# Swaps in a minibinder against a RinA family phage transcriptional regulator

The binder covers a largely basic surface of its target, a phage transcriptional regulator of the RinA family. Helices there present arginines, aromatic rings and a few acidic side chains beside a lysine-rich loop. All structures and effects on binding here are computed, so they are plausible estimates rather than measurements.

Target sequence: MASKTIEKDKTFSDAEGKLYNYNSMKIELNSLKIDLEYLEIDYKGCKAISYADERTGQTNNISNTVENEVLAKERQIIDIENKIHKKERQIRKIENALELLKEEEKRLVSFRYFSNRKKAPSWLDVGEEIGYSDKKCRVMRNDIINKIKSLI

Starting minibinder, 71 residues: QEYLDEDEVLDAAQDAMEEMGLDVPLGIFPIAFDRLFEENGGEIPESELSAFLEALKEEILEMMAEEEAAQ

Modelled complex:
Amino acid sequence: MASKTIEKDKTFSDAEGKLYNYNSMKIELNSLKIDLEYLEIDYKGCKAISYADERTGQTNNISNTVENEVLAKERQIIDIENKIHKKERQIRKIENALELLKEEEKRLVSFRYFSNRKKAPSWLDVGEEIGYSDKKCRVMRNDIINKIKSLI
Amino acid sequence: QEYLDEDEVLDAAQDAMEEMGLDVPLGIFPIAFDRLFEENGGEIPESELSAFLEALKEEILEMMAEEEAAQ
Repeated sequence: MASKTIEKDKTFSDAEGKLYNYNSMKIELNSLKIDLEYLEIDYKGCKAISYADERTGQTNNISNTVENEVLAKERQIIDIENKIHKKERQIRKIENALELLKEEEKRLVSFRYFSNRKKAPSWLDVGEEIGYSDKKCRVMRNDIINKIKSLI
Repeated sequence: QEYLDEDEVLDAAQDAMEEMGLDVPLGIFPIAFDRLFEENGGEIPESELSAFLEALKEEILEMMAEEEAAQ
């Protein structure tokens, strides 16, 4: 009994958390893409040096250091790419789920969750914005989250 | 009996978190606040504000600990 109730609340809360974090997910994704761009430039430079060492037949400590740097950058690229793909998947699920919503429901979600404000608007504020009572807005919120929580 | 509305309770809750030096993630604070505020019927008597803020603090710390463990 208690565990069933906890799972429902957790799924609902997880969905709300994803909506609150939507804008920061997009910002983080762009930051990761910038990081990857410059890391790929550095990687190409390291590979060029590594090829030069192989041509000259050098097998000293300098050659091992450059080879280790190439391997480290390859690991970093893979890690960033995985983070990018994970963020993209999360964002796409949210955007797809929003297609189920009516225009007034999208306005509620945008104002409550996507405002990117340090202080989230109260349900009184939401009601003033979209033209309903705070009680009605809370009912609409519950309906919205229950519709999309399994998709995101 | 004087009742506080959502805005008044929200301001007090945010001030309490700042006084603790607690930087609560955006995906935690409003969820914890909203749940507890609704459990109290959507209004808080002024005399019960301190108890509400203590319960909120405990909920937020629990949620932050759960998020850190799940990372």

On binder helix 1, E6 lies against target S122 and W123, while L10, D11 and Q14 gather at target K119. On helix 2, L26, P30 and I31 cover target Y20, and D34 and E38 form salt bridges with target R138 and R141. This design is the first lead, and each variant is made from the current lead.

## Variant 1: E59R

Binder E59, on helix 3, has no lasting contact with the target. For binding, E59R is predicted to be beneficial, and it is carried forward. R59 also stays clear of the target, although binder R35 gains contact with target F12 and a salt bridge to E16. No direct contact at position 59 explains the improvement.

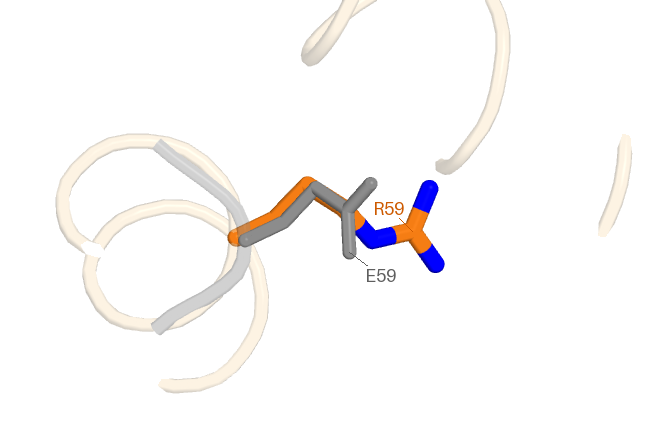
E59R, with the old side chain gray and the new one orange; target residues, blue in close-ups, are too distant to appear here. Here and below, any dashes link polar atoms that lie close in one sampled model; only those that persist from model to model count as bonds in the text.

## Variant 2: R35D and E38Y

On helix 2, R35 rests against target K8 and F12 and pairs with E16, while binder E38 bridges to target K8, R138 and R141. Predicted binding after R35D and E38Y is worse than that of the current lead, so both are dropped. D35 pairs with target K8, and Y38 leans on target W123 and R138. Binder E6 and D34 also lose their bridges to R138. Poorer charge pairing is a likely cause, though neither swap is isolated.

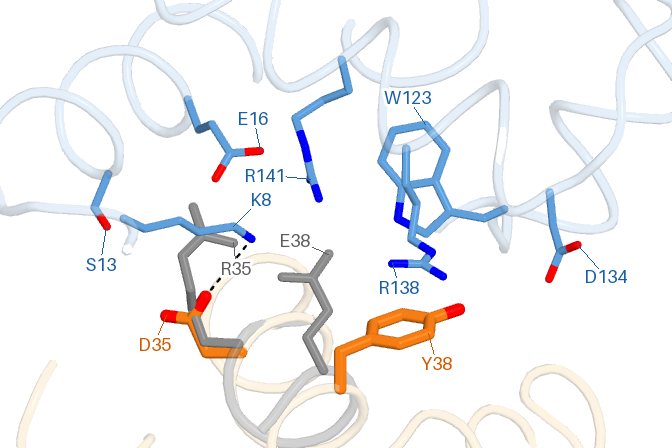
R35D and E38Y with target K8, E16, W123, R138 and R141.

## Variant 3: D34W and R35K

D34W replaces a helix 2 acid that hydrogen-bonds to target W123 and pairs with R138 and R141. R35K alters the neighbour that meets target K8, F12 and E16. The variant is predicted to bind far less strongly than the current lead and is discarded. No reliable placement of the binder emerges. A bulky indole probably suits the charged site poorly, but the lysine may contribute.

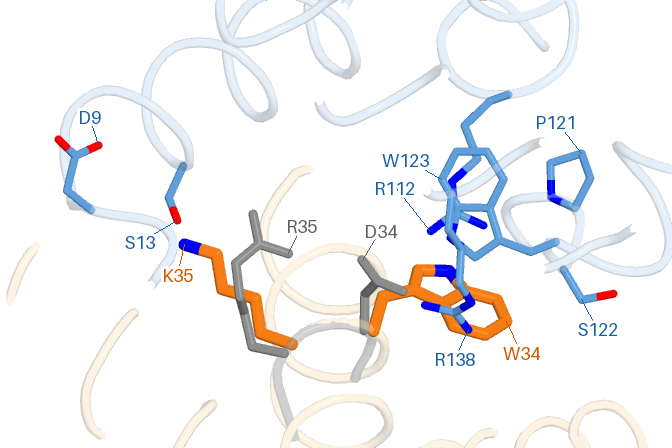
D34W and R35K laid onto the lead's pose, near target D9, S13, R112, W123 and R138.

## Variant 4: D34E

D34E keeps the charge facing target W123, R138 and R141 but adds a methylene. Against the current lead, the prediction is worse, and D34 stays. E34 retains W123 and R141 but trades R138 for target R112, and binder E6 loses its hold on target S122 and W123. The extra reach may nudge the binder out of register.

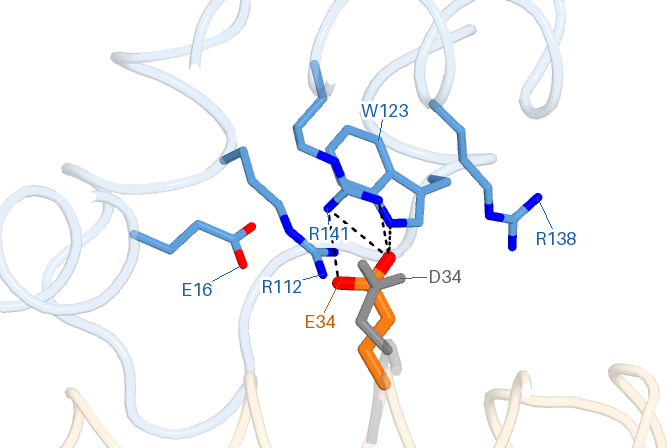
D34E among target E16, R112, W123, R138 and R141.

## Variant 5: D34E and E38D

These swaps exchange the lengths of the helix 2 acids that share target R138 and R141. For binding, the pair is predicted to be strongly detrimental, and the lead stands. E34 bridges to target K8, R112, R138 and R141, but D38 misses R141, and binder R35 loses target F12 and E16. Plentiful salt bridges at one position apparently cannot offset a poorer fit along the helix.

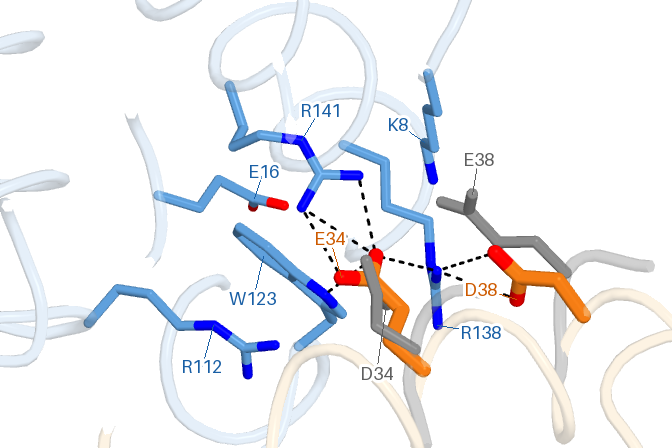
D34E and E38D with target K8, R112, W123, R138 and R141.

## Variant 6: G42L

Binder G42 sits in the loop after helix 2, without a stable target contact. Modelled binding after G42L is better than that of the current lead, and the swap is kept alongside E59R. L42 settles against target K135 and R138. Their long aliphatic stems probably give leucine a nonpolar surface to cover, extending the interface.

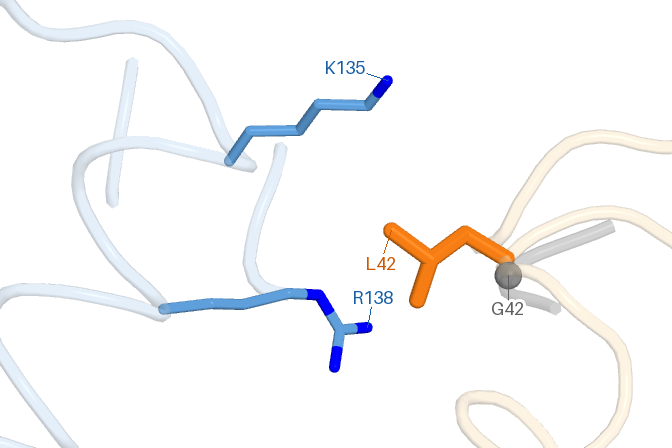
G42L beside target K135 and R138.

## Variant 7: E6I and E38Q

On helix 1, E6 touches target S122, hydrogen-bonds to the W123 backbone and pairs with R138. Binder E38 bridges to target K8, R138 and R141. With E6I and E38Q, the variant is expected to bind far less strongly than the current lead and is set aside. Its position on the target is uncertain. Both swaps remove negative charge facing R138, but this variant cannot separate charge from shape.

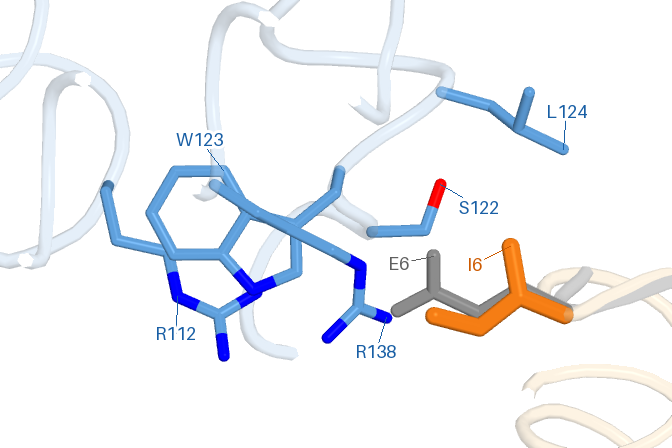
E6I from the double variant, laid onto the lead's pose near target S122, W123, L124 and R138.

## Variant 8: E39G

E39G removes a helix 2 side chain with no persistent target contact. Compared with the current lead, it comes out far worse in the prediction, so E39 remains. G39 only grazes target D9, and the whole binder shifts, with E6 leaving target S122 and the W123 backbone. Glycine may loosen the helix in this particular sequence, but the contacts at position 39 do not explain the loss.

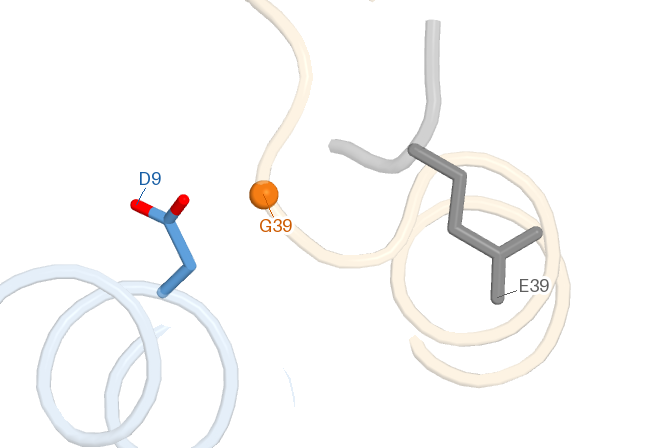
E39G near target D9, with the old binder laid onto the new pose.

## Variant 9: L10K

Binder L10, on helix 1, lies against target S122 in the current lead. For binding, L10K is predicted to be detrimental and is not kept. K10 hydrogen-bonds to the backbone of target A120, and binder Q14 to target K119, but binder D34 loses its bridge to R138. A positive charge beside the lysine-rich loop may cost more than the new hydrogen bonds return.

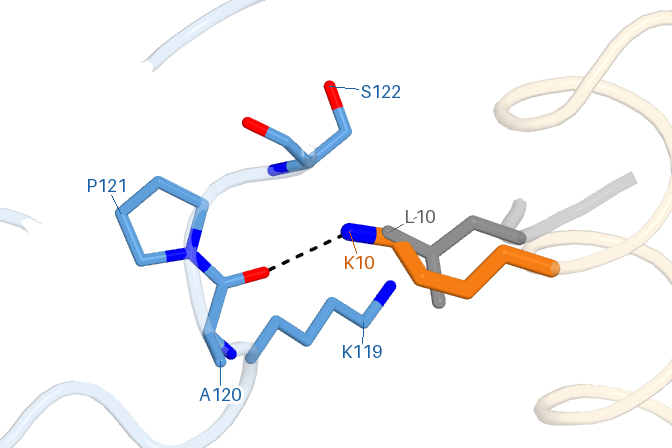
L10K with target K119, A120, P121 and S122.

## Variant 10: P30L

Binder P30, on helix 2, rests on target Y20. Computed binding after P30L is on par with that of the current lead, which stays unchanged. L30 keeps Y20 and also reaches target A120. The site seems to accept a larger nonpolar group without rewarding it.

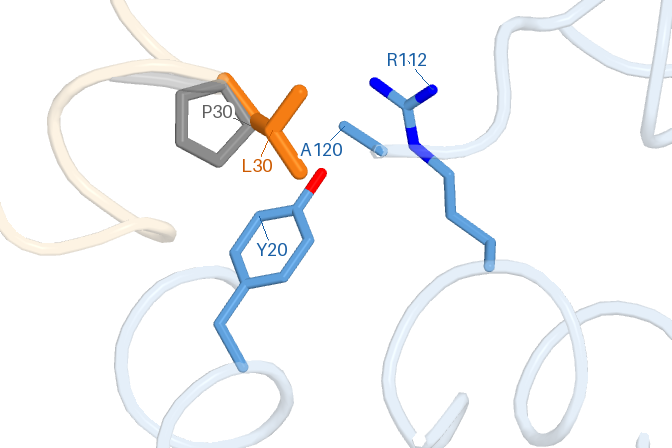
P30L with target Y20, R112 and A120.

## Variant 11: E6I

E6I, now alone, replaces the helix 1 acid that engages target S122, W123 and R138. The variant is predicted to bind much less strongly than the current lead and is dropped. I6 merely brushes R138, while binder D5 loses target L124 and binder L42 loses target K135. A branched hydrophobic side chain may fit this partly polar site badly. E6I thus causes a large predicted loss even without E38Q.

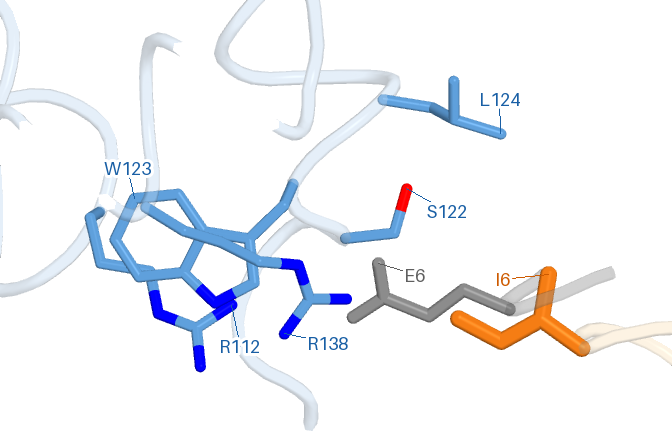
E6I with target R112, S122, W123, L124 and R138.

## Variant 12: I31G

I31G strips away a helix 2 side chain that lies across target E16 and Y20. Relative to the current lead, the computed result is worse, and I31 is retained. G31 scarcely reaches E16, and binder R35 and E38 lose contacts with target K8. Lost cover over the tyrosine ring and a more flexible helix are both plausible causes.

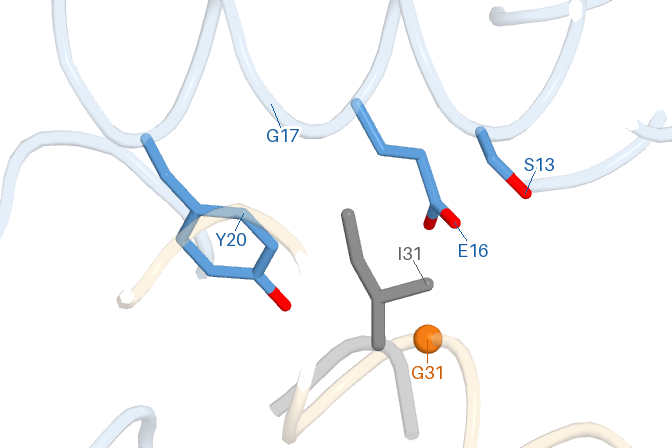
I31G facing target S13, E16, G17 and Y20.

## Variant 13: P30T and L42G

P30T changes the helix 2 residue on target Y20, and L42G removes the loop leucine from target K135 and R138. For binding, the combination is predicted to be detrimental, so neither swap is adopted. T30 touches target Y20 and A120, whereas G42 has no lasting partner. Since G42L helps on its own, its reversal is the likelier cause; the effect of threonine is unresolved.

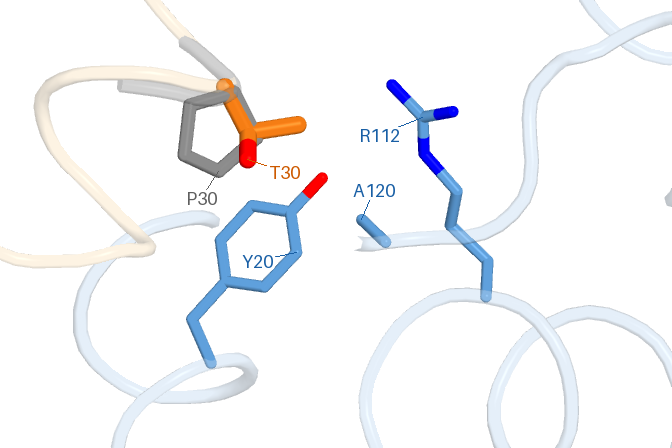
P30T with target Y20, R112 and A120.

## Variant 14: E6R and E38Y

Binder E6 meets target S122, W123 and R138, and binder E38 pairs with target K8, R138 and R141. Predicted binding after E6R and E38Y is far worse than that of the current lead, and both are rejected. The complex is too uncertain for new contacts to be read. Removing both acids and adding a cation probably undermines the match to this basic patch.

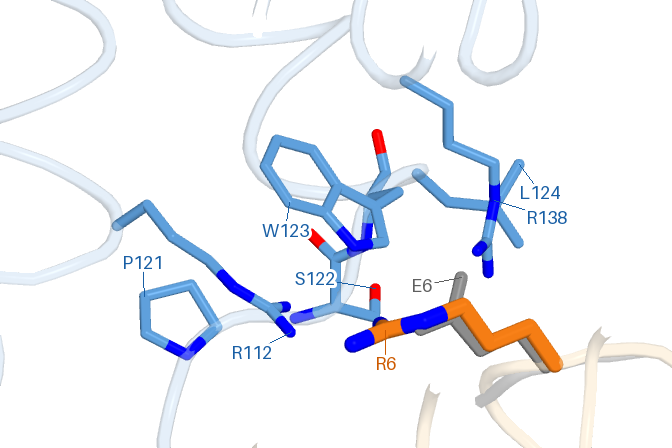
E6R from the double variant, laid onto the lead's pose near target R112, S122, W123 and R138.

## Variant 15: E6S

E6S puts a small hydroxyl side chain where helix 1 meets target S122, W123 and R138. The variant is expected to bind about as strongly as the current lead, which keeps E6. S6 only skims target L124, D134 and R138, but binder L26 gains target K119 and A120, and binder I31 gains target S13. The glutamate's contacts therefore seem dispensable. Serine may suit the polar surroundings better than isoleucine, and the added helix 2 contacts may compensate.

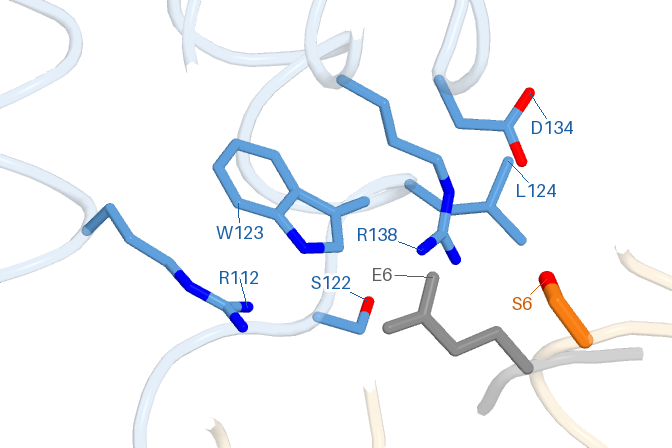
E6S with target S122, W123, L124, D134 and R138.

## Variant 16: P30A and N40A

Both swaps fall in helix 2, where P30 touches target Y20 and N40 has no regular target partner. Against the current lead, the prediction is better, and both are carried forward. A30 still touches Y20, A40 stays off the target, and binder L26 gains target A120, while binder D5 loses target L124. Alanine favors helices more than proline or asparagine does, so a steadier helix is plausible, but neither swap can be credited alone.

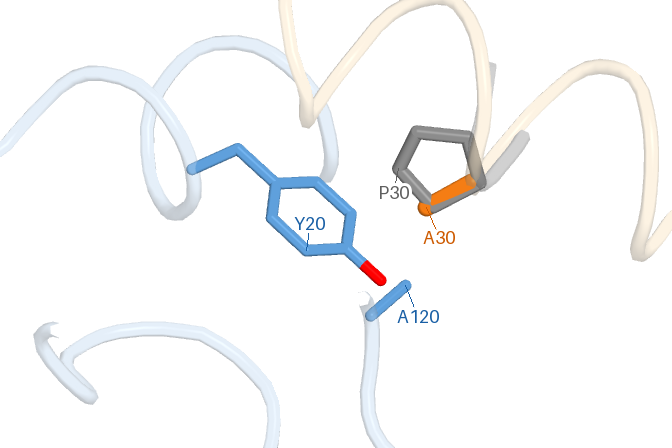
P30A beside target Y20 and A120.

## Variant 17: E39G

E39G is now made in the lead carrying A30 and A40, where binder E39 lies near the like charge of target E7. For binding, the swap is predicted to be neutral and is not adopted. G39 has no sustained target contact. The nearby alanines may help the helix tolerate glycine, or relief of repulsion may offset its cost. The contrast with variant 8 suggests that this swap depends on its background.

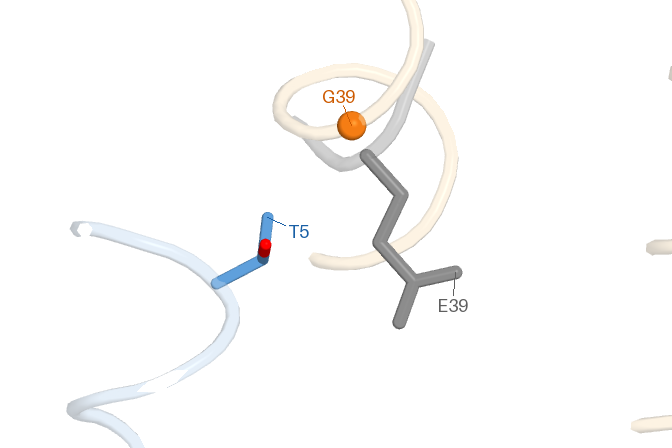
E39G near target T5.

## The resulting design and what the target favors

The best design is variant 16, which carries E59R, G42L, P30A and N40A. It is predicted to bind far better than the starting design, with a confidently modelled interface.

Final sequence: QEYLDEDEVLDAAQDAMEEMGLDVPLGIFAIAFDRLFEEAGLEIPESELSAFLEALKERILEMMAEEEAAQ

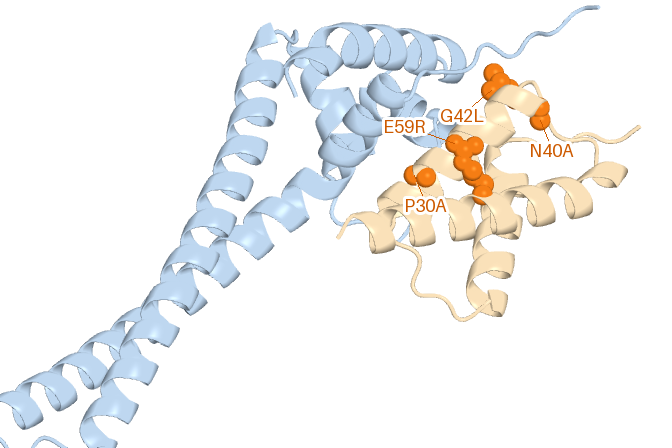
The whole final complex, with the target pale blue, the binder pale orange and side chains that differ from the start as orange spheres.

The predictions favor a binder whose helix 2 presents acids to the target's basic patch: aspartate at 34 for target R112, W123, R138 and R141, and glutamate at 38 for target K8, R138 and R141. Between them, binder R35 meets target F12 and E16, although positions 35 and 38 are tested only in combinations. Length appears to matter, since even D34E lowers predicted binding.

Around this charged centre, the predictions favor nonpolar contacts: binder I31 on target Y20, L10 on target S122, and L42 against target R138. Position 30 accepts leucine, and alanine there is favored together with alanine at 40. Position 6 takes glutamate or serine, and arginine at 59 helps without touching the target.

The predictions argue against isoleucine at 6, lysine at 10, glycine at 31, and combinations that replace the central acids with aromatic rings. Glycine at 39 is neutral at best and, depending on the surrounding sequence, can be very costly.